Reading a Minibinder Interface, Swap by Swap

The surface our binder covers is built from several helices and their neighbouring loops, with aromatic and aliphatic side chains lying among polar ones. It belongs to an Oceanospirillales protein annotated as a twin-arginine translocation pathway signal. The binder is a three-helix miniprotein of 64 residues.

Target sequence: MLITQKSLKKIPQLKAIEILNRYQQEKSFREIVNADMTPVDLMNWMEQEKRFNELVIFLCHSLQPMEAIWWGYLCISPQVSELPEHEKKAMGVINQWLHEPIETYRRMAEIAVKRVELDNASGWLAQAVFWSGGSITPVNGPESPAPPYLYSHAVAGAICLAAVLPDGQQGEKRYRQYIDVGIEIANGGNGR

Starting binder: SLRRELREEGGFSEEEIERLLSSLFGNIVRAAARKLEKPDLDPSQREFYQRAFDFFASKVKAIR

Predicted structure:
Amino acid sequence: MLITQKSLKKIPQLKAIEILNRYQQEKSFREIVNADMTPVDLMNWMEQEKRFNELVIFLCHSLQPMEAIWWGYLCISPQVSELPEHEKKAMGVINQWLHEPIETYRRMAEIAVKRVELDNASGWLAQAVFWSGGSITPVNGPESPAPPYLYSHAVAGAICLAAVLPDGQQGEKRYRQYIDVGIEIANGGNGR
Amino acid sequence: SLRRELREEGGFSEEEIERLLSSLFGNIVRAAARKLEKPDLDPSQREFYQRAFDFFASKVKAIR
């Protein structure tokens, strides 16, 4: 887990605060962040302090939509065979978008959310695809983009749900594995 | 479709986004709470689910 590189390929920012400014944190967390910390410095500190939720949200806001949603996909996909059919279909649509991120597939993700709903990881990852670009209005309505980084919140939520929803006592182990995958993607790997 | 919200910002209103995110974080809180109810939960797993509960409950409270 400890990141030994001085920077990660997909996180070009020199200061962690540049990423933290993209979303809101609790005051107590923000007060401990040194203005000189790099993203790697902060991620290593969060891992050492077992602040995995802060780390996941930070990393989701550090990555561009393709990388963030690919990370979420890899967190969910090992269990895809155990998912209900409508969630499997949503994962298929997400995979199509990841292979070719065109507007048609982004809108198919919007449709998939309606069927799978939003009480599960697959639904929130499909929501992230829809929020990742283009207009979030009805197809023939006035065009309006999603707010910046809204997809990042959706991906972070999907990853957290993937860790906590499954039966049994393996949530921490899954979350640690998810974080390792996310760091690998952030360094330009495919996360496998 | 959320036509009113689109007219306010050309997209989702802040209120609708907050409602959706509150629902997301609330689902995580509920899932963590169910794990914490198990009396035989391993101590390291209890710490994990407790941290998730506290963190996401705080995010729900932060949404207006």
């Amino acid at each position: 887990m400890l990141i030994t590189q001085k920077s990660l390929k997909k996180i070009p920012q020199l200061k962690a605060i540049e990423i933290l400014n993209r979303y809101q944190q609790e005051k107590s967390f923000r007060e401990i962040v040194n203005a000189d910390m790099t993203p790697v410095d902060l991620m290593n500190w969060m891992e050492q302090e077992k602040r995995f939720n802060e780390l996941v949200i930070f990393l989701c806001h550090s990555l561009q939509p393709m990388e963030a949603i690919w990370w979420g996909y890899l967190c969910i996909s090992p269990q895809v065979s155990e998912l209900p059919e409508h969630e499997k279909k949503a994962m298929g649509v997400i995979n199509q978008w990841l292979h070719e991120p065109i507007e048609t597939y982004r809108r198919m993700a919007e449709i998939a959310v309606k069927r799978v709903e939003l009480d599960n990881a697959s639904g929130w990852l499909a929501q992230a695809v829809f929020w990742s670009g283009g207009s979030i209005t009805p197809v023939n309505g006035p065009e309006s983009p999603a707010p910046p980084y809204l997809y990042s919140h959706a991906v972070a939520g999907a990853i957290c749900l993937a860790a906590v929803l499954p039966d049994g006592q393996q949530g921490e182990k899954r979350y640690r594995q998810y974080i390792d995958v996310g760091i690998e993607i952030a360094n330009g790997g495919n996360g496998r | 479709s959320l036509r009113r919200e689109l007219r306010e910002e050309g997209g989702f209103s802040e209120e609708e986004i907050e409602r959706l995110l509150s629902s997301l974080f609330g689902n995580i809180v509920r899932a963590a709470a169910r794990k914490l109810e198990k009396p035989d939960l391993d101590p390291s797993q209890r710490e994990f689910y407790q941290r998730a509960f506290d963190f996401f409950a705080s995010k729900v409270k932060a949404i207006r």

Every structure and outcome here comes from a computer prediction, with nothing measured at the bench. Each round tries one or more swaps on the incumbent, the best binder so far.

1. Q: What does A52→S do in the binder's third helix? A: It is predicted to be neutral. Alanine only grazes target N53, while serine's hydroxyl makes a hydrogen bond to it. That bond brings no evident gain, perhaps because polar groups must give up water to pair. The starting binder remains the incumbent.

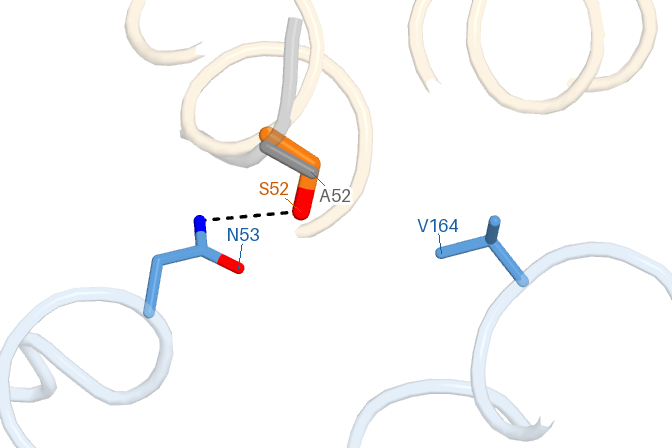
A52→S beside target N53 and V164, with the old side chain gray, the new one orange and target residues blue. Dashes in these pictures mark polar contacts in a single prediction; some don't hold up in repeat predictions, and the text doesn't count them.

2. Q: How about Y49→F, in the same helix? A: The variant is expected to be a much weaker binder and is dropped. Tyrosine rests against target V164 and G171 and hydrogen-bonds to the G171 backbone. Phenylalanine keeps only the V164 contact, which suggests that the missing hydroxyl is an important anchor.

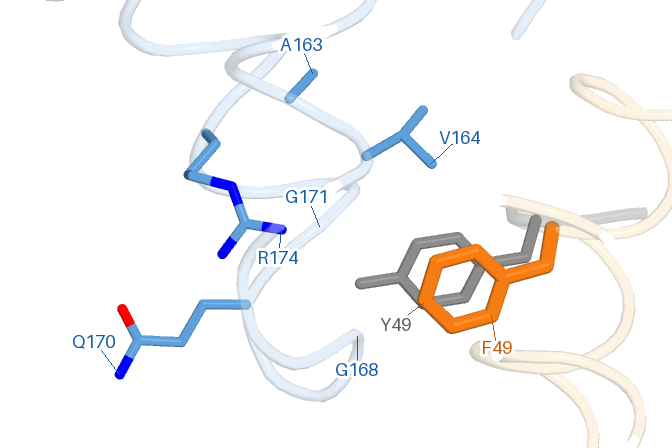
Y49→F with target V164, G171 and nearby residues.

3. Q: What follows from E9→K + L20→V + L21→E + K35→H? A: Together they are predicted to impair binding severely, so none is kept. Binder K9 reaches target P147, and H35 bonds to the target backbone from V164 to P166. However, V20 loses target W124, E21 gives up leucine's light touch on target L150 and H153, and the binder shifts. We cannot single out a culprit.

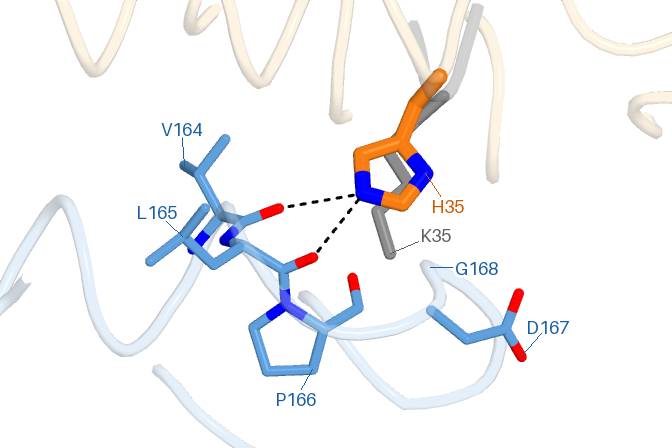
K35→H alongside target V164 through G168.

4. Q: Where does Y49→D take us? A: It is expected to reduce affinity sharply, and Y49 stays. Short, charged aspartate hardly reaches target V164, the bond to target G171 disappears, and the pose moves. Taken with round 2, this implies that the site needs both a ring and a hydroxyl at its tip.

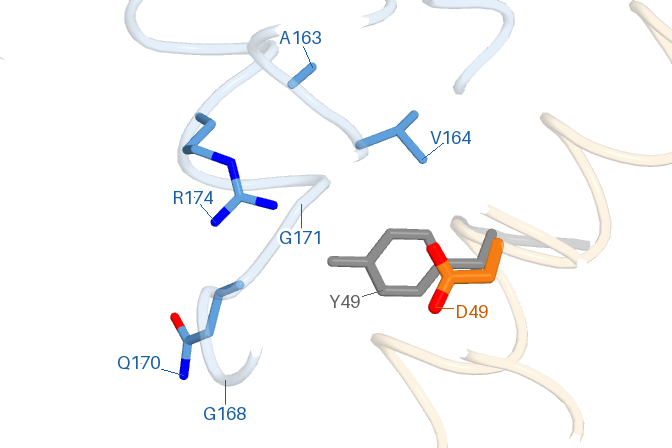
Y49→D near target V164 and G171.

5. Q: What happens with L20→I in the second helix? A: The swap is predicted to be neutral and is not adopted. Leucine lies against target W124 and W131, whereas isoleucine, branched nearer the backbone, meets only W131. As the binder shifts, its first helix gains contacts with target P147, L150 and H153, which may offset the loss.

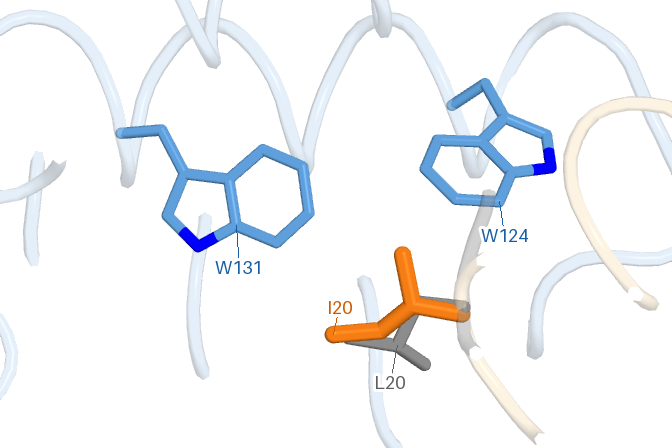
L20→I next to target W124 and W131.

6. Q: And F12→Y, in the loop after the first helix? A: This variant is predicted to bind better and becomes the incumbent. Phenylalanine leans on target W131 and I136. Tyrosine retains I136 and hydrogen-bonds to W131, plausibly because tryptophan offers a polar NH within an otherwise greasy surface. Binder L2, E5 and L6 also settle onto the target, while binder I17 loses its contacts.

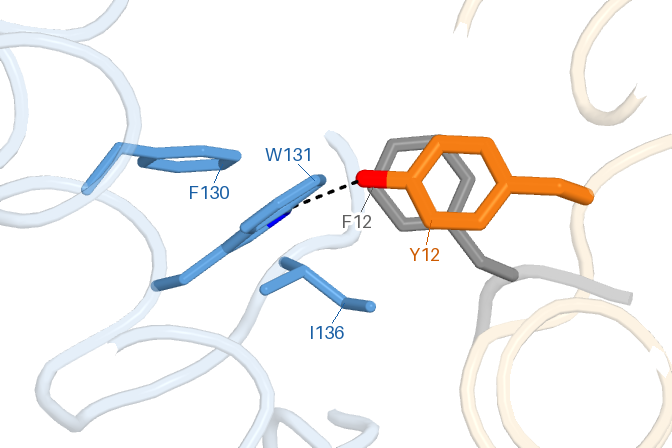
F12→Y with target F130, W131 and I136.

7. Q: How does Q45→L fare near the start of the third helix? A: It is predicted to be deleterious, so Q45 remains. Glutamine touches target Q169, and leucine touches both G168 and Q169. Yet binder A31 loses target V164 and L165, and binder K35 loses its bond to the target P166 backbone. A branched, nonpolar side chain may sit awkwardly against this polar loop.

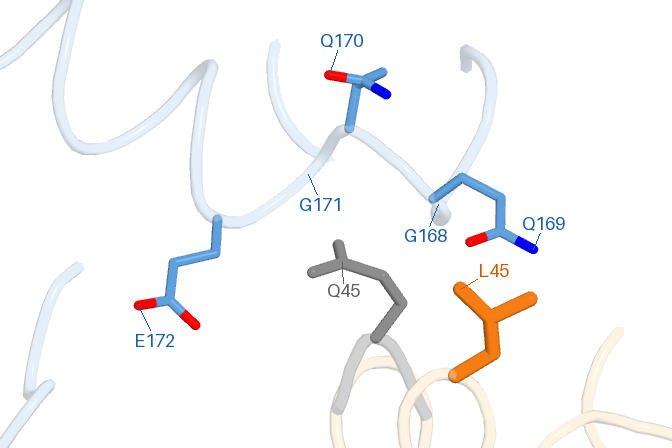
Q45→L beside target G168 through E172.

8. Q: What do L2→I + E9→D + L24→W + F55→I produce? A: The set is predicted to bind far worse and is discarded. The binder takes a different pose: position 24 moves from target W124 and H153 to I136, and position 55 from target N53, E54 and I57 to H153. Binder I2 now meets target P147, which D9 has left. Tryptophan's bulk could be responsible, but this round does not isolate it.

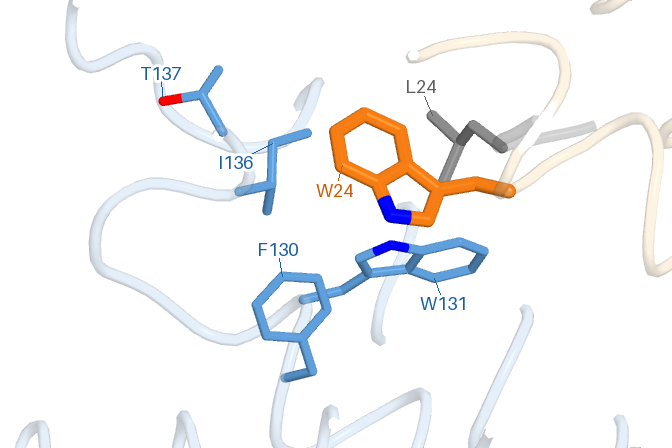
L24→W near target F130, W131, I136 and T137, with the old binder laid onto the new pose.

9. Q: What is the effect of N27→S, midway along the second helix? A: Affinity is expected to stay about the same, as the incumbent does. Asparagine bonds to the backbone of target L118 and rests on D119, while the shorter serine merely brushes them. That hydrogen bond appears dispensable, though contacts also rearrange elsewhere.

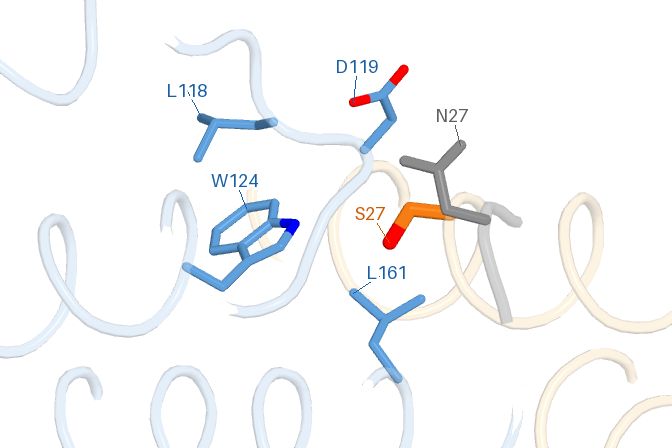
N27→S among target L118, D119, W124 and L161.

10. Q: What about K35→Q, near the end of that helix? A: It is predicted to be neutral and is not carried forward. Lysine bonds to the backbone at target P166 and G168, and glutamine does so at V164 and P166. Backbone carbonyls accept hydrogen bonds from charged and uncharged donors alike, so the positive charge seems optional.

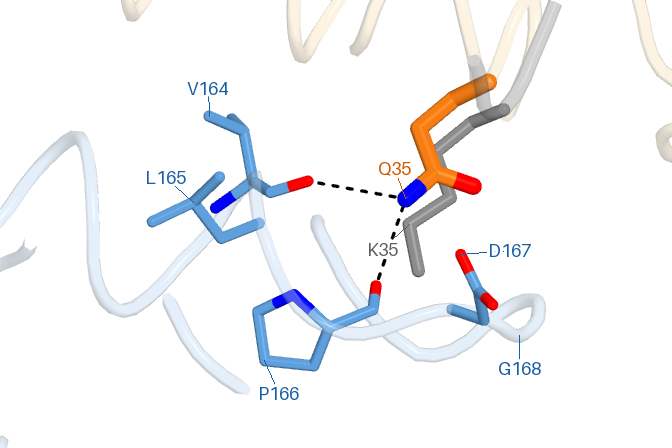
K35→Q against target V164 through G168.

11. Q: How does the binder respond to L24→M? A: The swap is predicted to be strongly deleterious, and leucine stays. Both side chains lie against target W124 and H153, so the contacts do not explain the result. Leucine's compact, branched shape may simply fit better than flexible methionine.

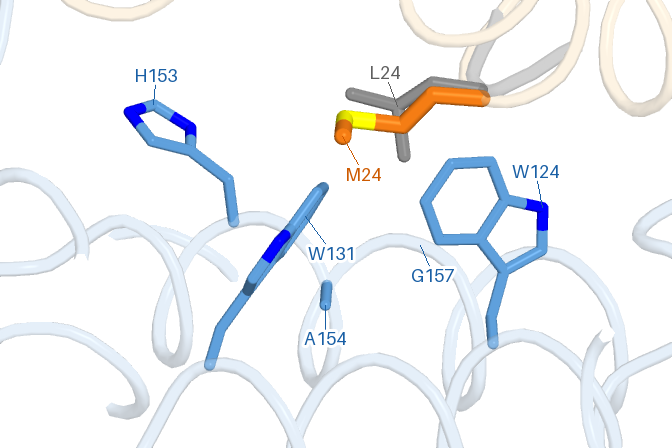
L24→M with target W124, H153 and their neighbours.

12. Q: What comes of E9→D + S23→I + K35→R + F56→Y? A: The combination is predicted to leave binding essentially unchanged and is set aside. Binder R35 still bonds to the target backbone, now from V164 to P166. Binder D9 leaves target P147, I23 keeps target W124 but loses L118, and Y56 keeps target C160 but loses N53. Individual gains and losses could be cancelling.

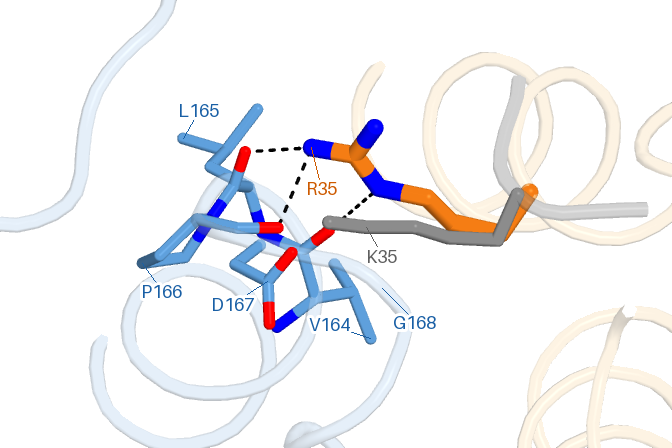
K35→R along target V164 through G168.

13. Q: Where do G10→A + I28→T + A52→S + S58→R lead? A: Together they are expected to enhance affinity, and all enter the new incumbent. Binder A10 sits on target P147, which glycine only skims. Binder T28 keeps target C160 and trades L161 for V164, while S52 just grazes target N53 and V164. The long, positive R58 forms a salt bridge with target E26, which serine scarcely reaches. That pairing is an appealing explanation, but only A52→S has a solo test, predicted neutral, so credit belongs to the group.

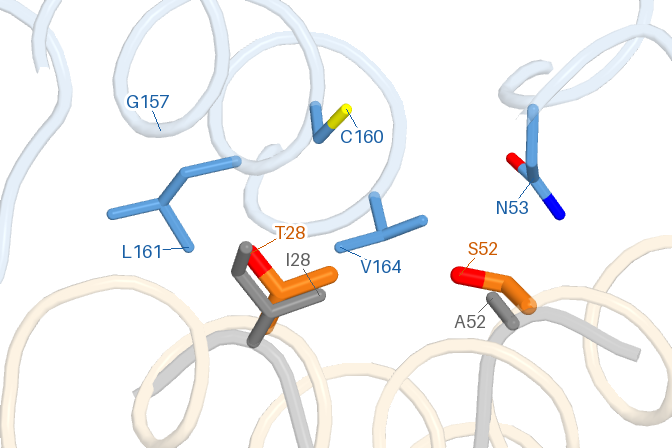
I28→T and A52→S with target N53, C160, L161 and V164.

14. Q: What does Y12→L do in the binder's first loop? A: It is expected to give a weaker binder, so tyrosine is retained. Y12 both presses against and hydrogen-bonds to target W131, whereas leucine finds no lasting contact. As round 6 also suggests, a long aromatic side chain with a polar tip seems to suit this spot.

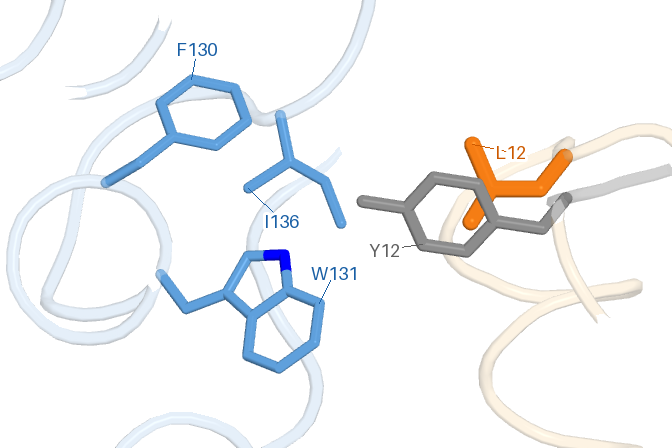
Y12→L near target F130, W131 and I136.

15. Q: How do S1→R + L20→M + F48→L + R51→G perform? A: They are predicted to impair binding greatly and are not kept. Binder L48 still meets target G171, E172 and Y175 but exchanges V164 for F52. Binder G51 cannot make arginine's bond to the target K50 backbone, and glycine tends to destabilize helices. Binder M20 stays on target W131, and R1 makes no stable contact. Positions 48 and 51 are plausible causes, though neither is isolated.

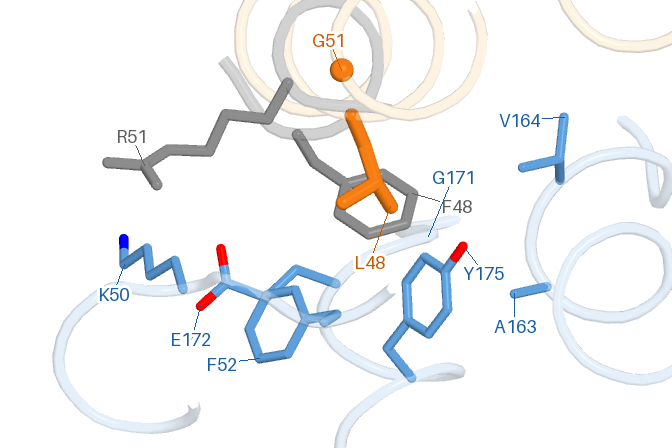
F48→L and R51→G with target K50, F52, V164, E172 and Y175.

16. Q: What happens with F48→E in the third helix? A: This variant is predicted to bind much worse, and the incumbent stands. Phenylalanine nestles among target V164, G171, E172 and Y175. Glutamate retains only G171 and brings its negative charge close to E172. The pose shifts, and binder D40 and L41 let go of target Q169. Lost nonpolar contact and charge repulsion probably both contribute.

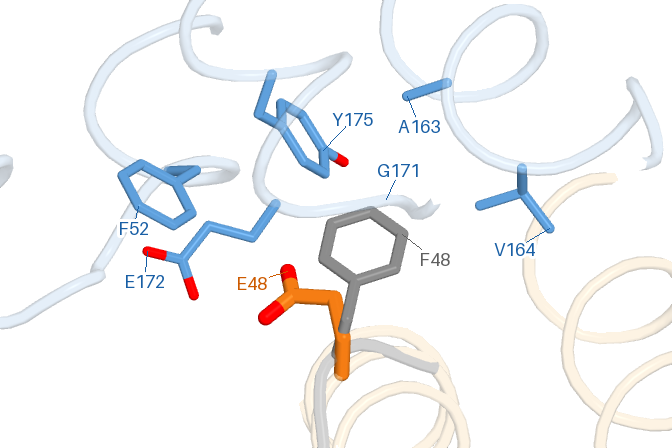
F48→E among target V164, G171, E172 and Y175.

The best design overall is the incumbent from round 13, carrying G10→A + F12→Y + I28→T + A52→S + S58→R. It is expected to be a far stronger binder than the starting design, and its interface is modelled with confidence.

Final binder: SLRRELREEAGYSEEEIERLLSSLFGNTVRAAARKLEKPDLDPSQREFYQRSFDFFARKVKAIR

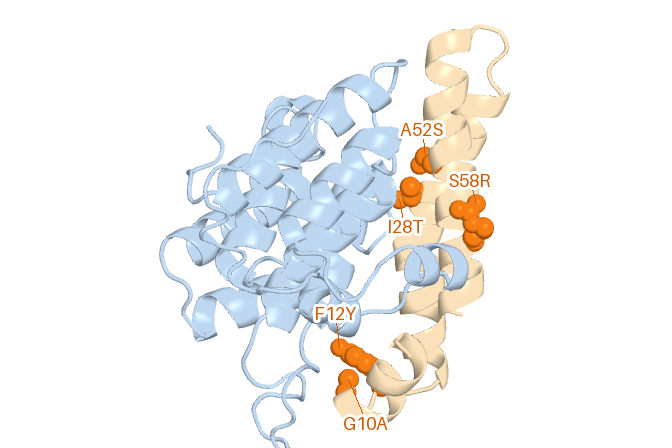
The whole final complex, with the target pale blue, the binder pale orange and side chains that differ from the start as orange spheres.

So what does this target want? The predictions favor tyrosine at binder position 49, bonding to the target G171 backbone, beside phenylalanine at 48 against target V164 and Y175. They favor another tyrosine at binder position 12 to meet target W131, leucine at 24 against target W124 and H153, and glutamine at 45 near target Q169 and E172. Binder A10, T28, S52 and R58, the last paired with target E26, are supported as a set.

There is latitude elsewhere on the binder: position 20 accepts leucine or isoleucine, 27 accepts asparagine or serine, and 35 tolerates long hydrogen-bond donors such as lysine or glutamine. The predictions argue against acids at binder positions 48 and 49, removing the hydroxyl at 49, methionine at 24, and leucine at 12 or 45.